The binding site on this PDZ domain-containing protein from Planctomycetales poses a mixed chemical problem. Exposed aliphatic and aromatic side chains lie beside arginines and a loop with accessible backbone, so a binder has to cover nonpolar surface without stranding polar groups. All structures and effects described here come from computation, and none has been measured in an experiment.

Target sequence: MTLDLDEGWKRQGDLSWRVSSWNLRKMTTGGLVLETADPARRRAARIDPDATALVVAYVGQYGEHAAGKEAGFLKDDLIVAFDGRKDLRSESELFAYALEERRPGERVSVTVLRDGREIELTLPMQR

Starting minibinder, 64 residues: PSREERLQMVKAAMRAEMERMVRENPDISVYPVMDHGEKYKVENPDLARELDIFTTIMAYKLFN

Backbone model:
Amino acid sequence: MTLDLDEGWKRQGDLSWRVSSWNLRKMTTGGLVLETADPARRRAARIDPDATALVVAYVGQYGEHAAGKEAGFLKDDLIVAFDGRKDLRSESELFAYALEERRPGERVSVTVLRDGREIELTLPMQR
Amino acid sequence: PSREERLQMVKAAMRAEMERMVRENPDISVYPVMDHGEKYKVENPDLARELDIFTTIMAYKLFN
């Protein structure tokens, strides 16, 4: 079965999506919750409207959801590239890419902007 | 304690802590609540399925 994660079943950021997508975060981002950067944040970082700009809104603290914390991600990091892709515009698009193109056990490079600096971090793809 | 007794003790602790989290910060997002469910699963791996269900129920109750 091919997963269709385009925006999930809704894109409203409602409770149902936030709860139902919890395991996908473990599998793809090591437990990070990502939100699309608002226009002001995007302009300050000089990022095109169609380019990747995903803010780390929450960093998981426990179990396999702590993998992002252990990799060095912080709340408010701005993801600008994931596995070399700079065209993933939402958390859902990132989920779809990682699930389709990567497998558990692989590691992906992630570029974040933090305090005006680019930092390269690595996330494990998990089961 | 029996597996069922342990499950009820864990669920009671989870409920109390999750309710406290929301009470102390009315603007809290659902993410810390879901993450706290992971804490209990790590501590009680044999209860993981039941705790996943319970965490989901608590998230909907507390944020609905």

The binder's second helix presents V30, Y31, P32, M34, D35, E38 and K39 to a surface centred on target W22 and Y58. Its third helix lays T56, Y60 and F63 over the patch around target L15 and V19.

Trial 1 combines E38R and F63N. Binder E38 hydrogen-bonds to target W22 and lies against H65, while F63 covers target L15. Predicted binding is greatly reduced, and no reliable bound arrangement emerges. Charge reversal and loss of a nonpolar contact are both plausible causes.

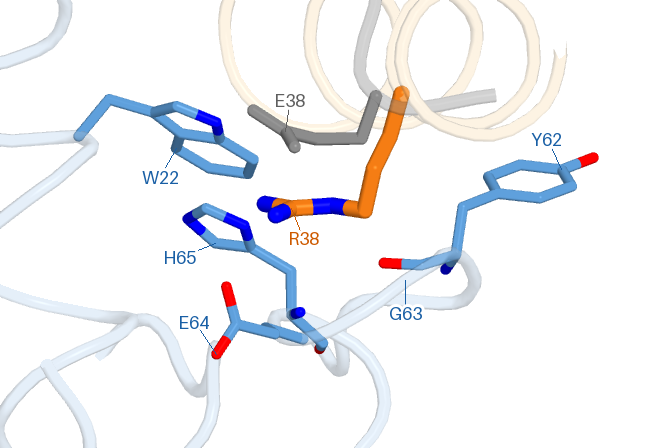
E38R overlaid on the earlier pose near target W22, Y62 and H65, with the old side chain gray, the new one orange and target residues blue. The close-ups each come from a single predicted structure, whose polar contacts are dashed; the text goes by what most predictions agree on, which may be fewer bonds.

Trial 2 makes M58Q at a third-helix position with no persistent target contact. The substitution is expected to reduce affinity sharply, and the binder's placement becomes uncertain. Interface contacts do not explain this, though the methionine may support the binder's own fold.

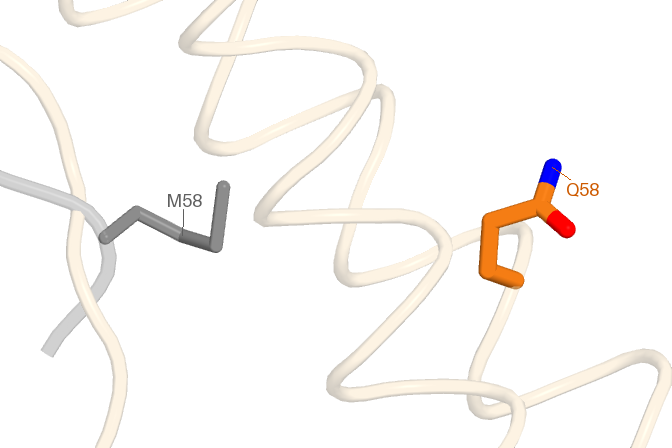
M58Q overlaid on the earlier pose, with no target residue close enough to draw.

In trial 3, P32I replaces a proline resting on target Y58. The variant comes out far behind in the prediction, without a dependable docking geometry. Proline's compact ring may fit the aromatic surface, or shape the start of the second helix, in a way that branched isoleucine cannot.

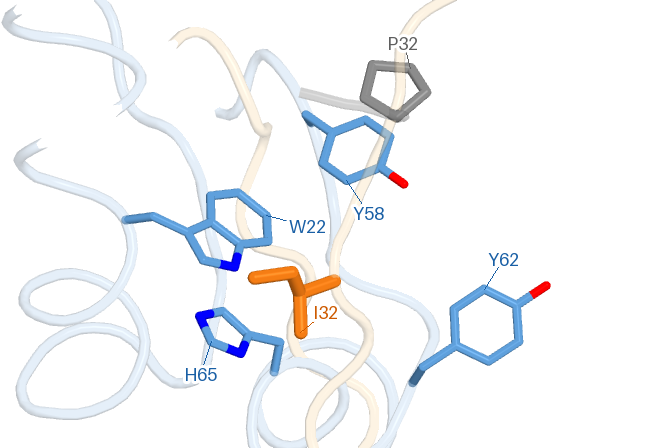
P32I overlaid on the earlier pose, with target W22, Y58, Y62 and H65.

Trial 4 pairs D35I with K39W. Binder D35 nestles among target W22, Y58 and loop residues G60 to Y62, hydrogen-bonding to Y58 and the Q61 backbone, while K39 leans on target Y62. Predicted binding falls steeply, and the complex is poorly defined. Isoleucine's side chain cannot form those bonds, although the bulky tryptophan could also be responsible.

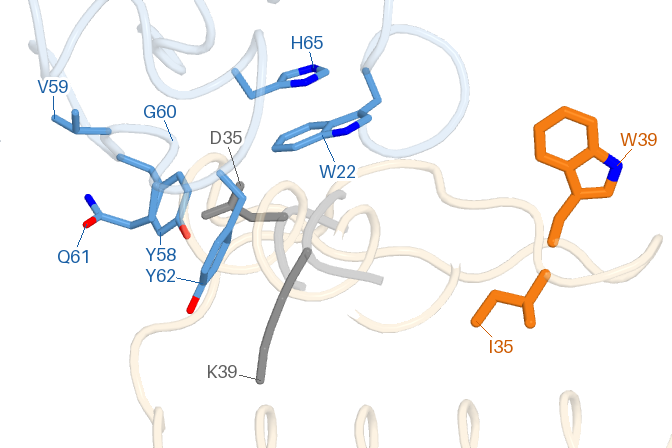
D35I and K39W overlaid on the earlier pose, with target W22, Y58, Q61 and Y62.

Trial 5 changes the same two loop-contacting residues through D35E and K39S. Affinity is expected to be much lower, and no trustworthy pose results. Glutamate keeps the charge but may reach too far for the hydrogen bonds, while serine may be too short to meet target Y62.

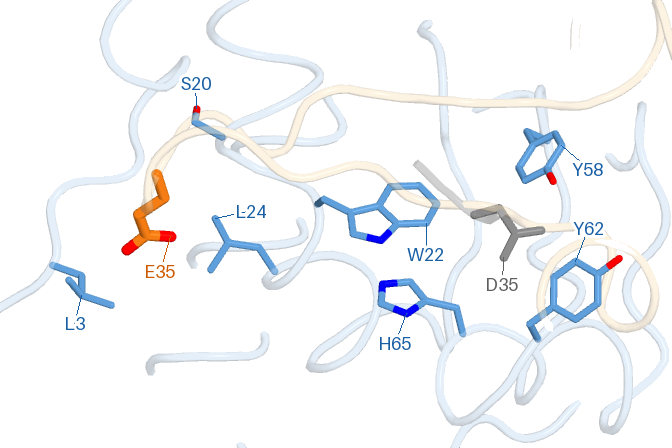
D35E overlaid on the earlier pose, with target W22, Y58, Y62 and H65.

Trial 6 joins D35T, at the loop contact, with Y60M, where the binder's tyrosine covers target L15, S16 and V19. Predicted binding is strongly reduced, leaving the binding mode unresolved. Losing the carboxylate and the aromatic ring together may weaken both parts of the interface.

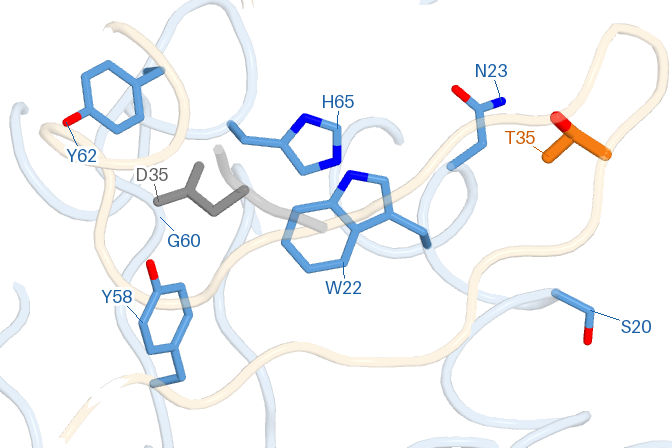
D35T overlaid on the earlier pose, with target W22, Y58, G60 and Y62.

Trial 7 introduces H36L in the second helix, where histidine only grazes target Y62. The substitution is expected to enhance affinity greatly. L36 makes no lasting target contact, but binder Y31 now also meets target W22, so the benefit is probably indirect, perhaps from a steadier or better-seated helix. H36L enters the working design.

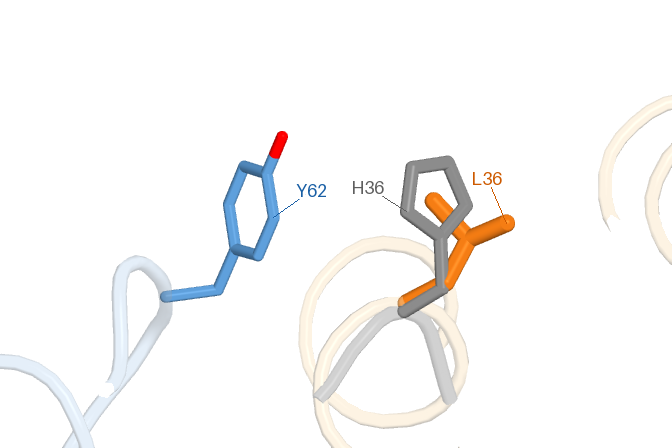
H36L beside target Y62.

Trial 8 combines V42K and F63Y. Binder V42 brushes target G63, and binder F63 rests on target L15. The pair comes out far behind the working design in the prediction. Both new residues keep the same partners, so the contacts offer no clear explanation, though added polarity at either position may be costly.

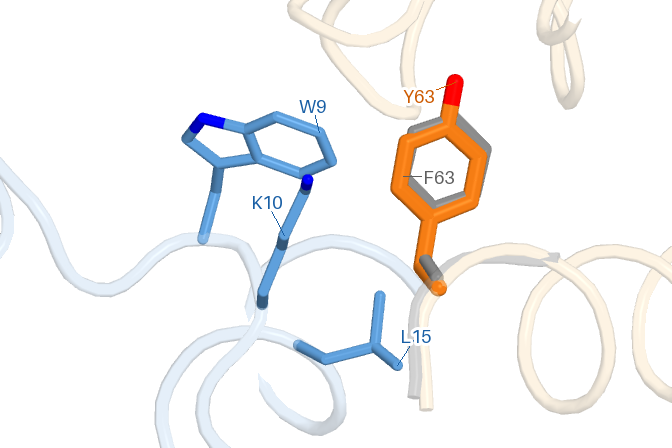
F63Y with target W9, K10 and L15.

Trial 9 makes D35W alone. In the working design, the aspartate hydrogen-bonds to target Y58 and the backbone of both Q61 and Y62. Predicted binding is greatly reduced, with no credible placement of the binder. The large indole probably crowds the loop and cannot replace the carboxylate as an acceptor.

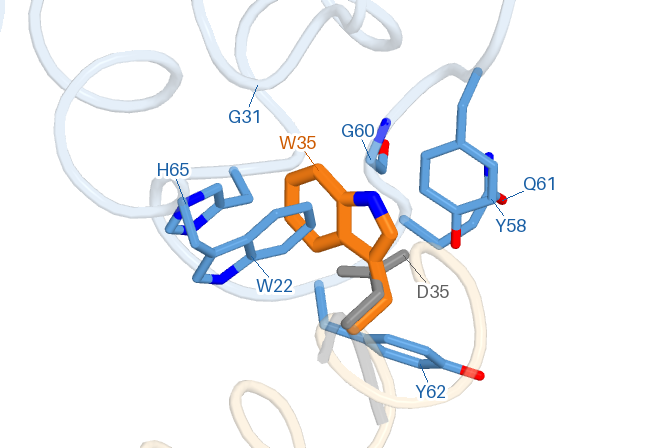
D35W overlaid on the earlier pose, with target W22, Y58, Q61 and Y62.

Trial 10 applies P32M and Y60V to the proline on target Y58 and the tyrosine spanning target L15, S16 and V19. These substitutions are expected to reduce affinity substantially. M32 still lies against Y58, but V60 only skims L15. Lost coverage of the nonpolar patch is a likely cause, although removing the proline may contribute.

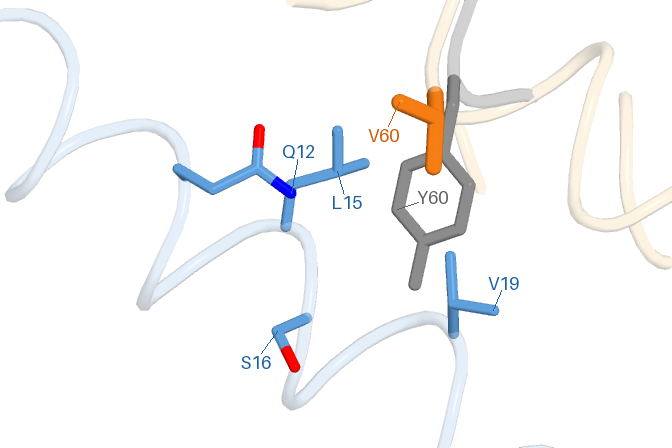
Y60V with target Q12, L15, S16 and V19.

Trial 11 couples P32S with E38D. The proline contacts target Y58, while the glutamate hydrogen-bonds to target W22 and lies along W22, Y62 and H65. Predicted binding is reduced. S32 scarcely reaches Y58, and D38 hydrogen-bonds to W22 and H65 but keeps close packing only with H65. The added bond apparently does not repay the surface contact lost at the two positions.

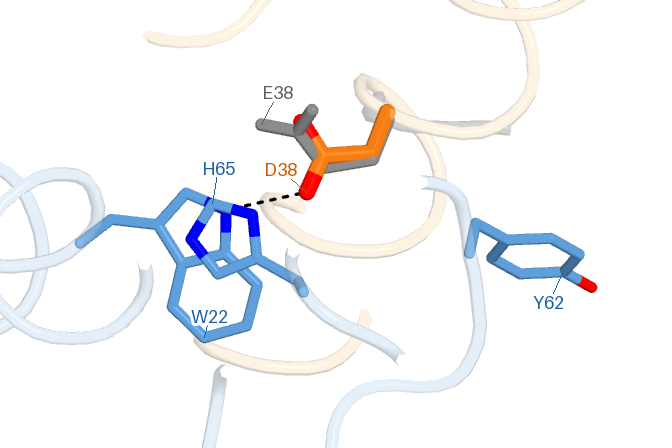
E38D with target W22, Y62 and H65.

In trial 12, D52E lengthens a third-helix residue that has no consistent target partner. Predicted binding is essentially unchanged, and the working design keeps D52. E52 forms a hydrogen bond to target N23, but competition from water and the cost of ordering a flexible side chain may cancel its value.

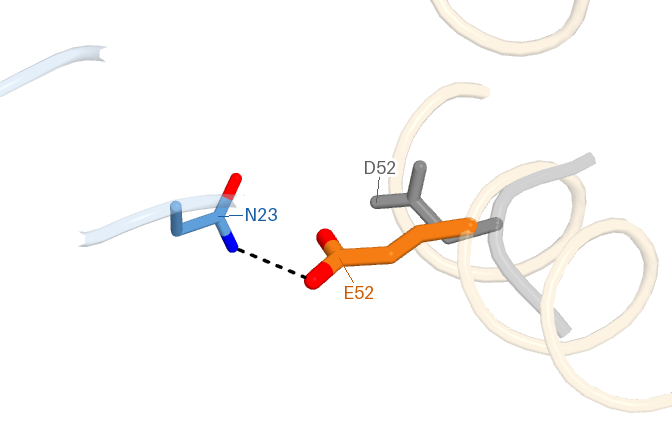
D52E with target N23.

Trial 13 combines P32A, at the contact with target Y58, and D35N, at the hydrogen bonds to Y58 and the loop backbone. The variant falls far behind in the prediction and lacks a well-defined pose. Asparagine is close to aspartate in size, suggesting that charge or acceptor pattern matters, but the proline substitution could equally account for the loss.

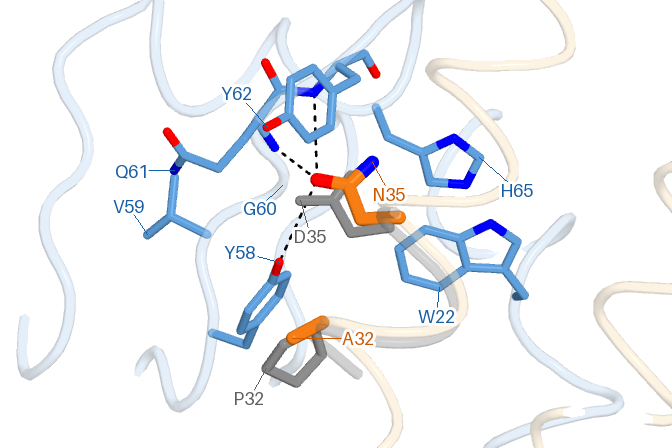
D35N and P32A with target W22, Y58, Q61 and Y62.

Trial 14 reverses a charge with R49E, at a third-helix position without sustained target contact. Predicted binding is about the same, and the substitution is not retained. E49 also stays clear of the target, which probably explains the tolerance.

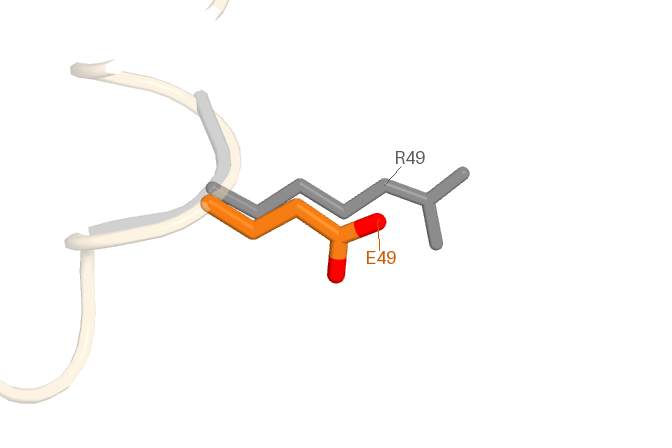
R49E, with no target residue near enough to show.

Trial 15 pairs M34L with I57E. Binder M34 sits against target V19 and W22, whereas I57 has no regular target contact. Predicted binding is greatly improved, and both substitutions join the working design. L34 keeps the same partners, and E57 remains outside the interface. The less flexible leucine may fit that surface more economically, or glutamate may complement the site's arginines from a distance, but neither effect is isolated.

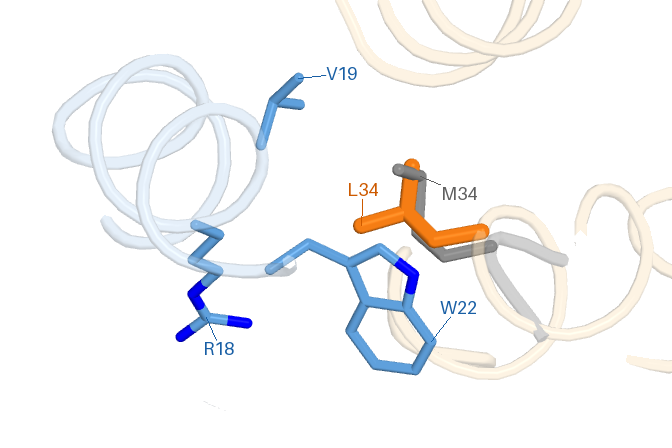
M34L with target R18, V19 and W22.

Trial 16 makes D35R, replacing the carboxylate bonded to target Y58 and the Q61 and Y62 backbone. It is expected to reduce affinity severely, and no reliable complex is obtained. Arginine is long, positive and a hydrogen-bond donor, which probably conflicts with a site that accommodates a short acceptor.

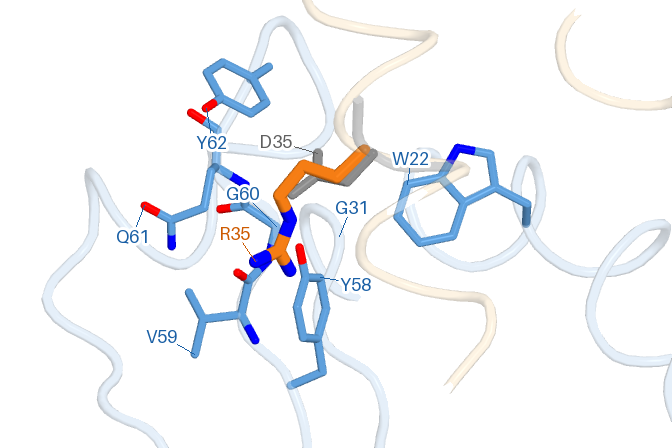
D35R overlaid on the earlier pose, with target W22, Y58, Q61 and Y62.

The best design overall is that of trial 15, carrying M34L, H36L and I57E. It comes out far ahead of the start in the prediction, with a confidently modelled interface.

Final sequence: PSREERLQMVKAAMRAEMERMVRENPDISVYPVLDLGEKYKVENPDLARELDIFTTEMAYKLFN

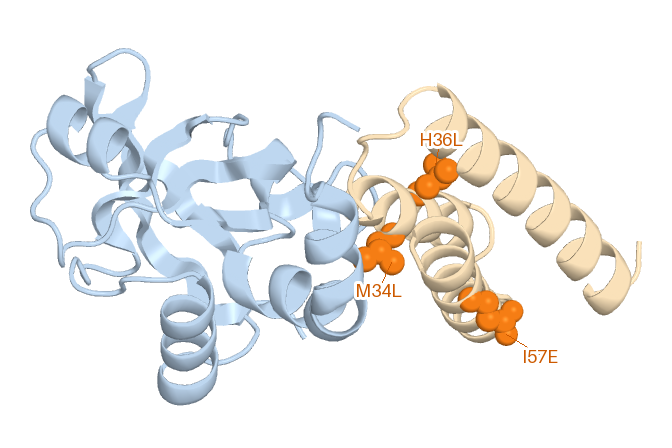
The final complex, with the target pale blue, the binder pale orange and side chains that differ from the start as orange spheres.

The predictions favor a binder with aspartate at position 35, hydrogen-bonded to target Y58 and the Q61 and Y62 backbone. Every variant replacing it falls far behind, although only tryptophan and arginine are tested alone. Around it, they favor proline at 32 against target Y58 and glutamate at 38 reaching target W22, Y62 and H65. In the final model, binder K39 also rests on target Y62, and Y31 spans target R18, W22, R25, V33 and Y58, with a hydrogen bond to R25.

Over the target's nonpolar patch of L15, V19 and W22, the favored design places aliphatic V30 and L34 and aromatic Y60 and F63, though the evidence for 34, 60 and 63 comes from paired substitutions and 30 is untested. Away from direct contact, the predictions prefer leucine to histidine at binder position 36 and methionine to glutamine at 58, and they accept glutamate at 57 alongside L34. They argue against replacing the aspartate or proline, shrinking or adding polarity to the aromatic cover, and trading close packing for an extra hydrogen bond.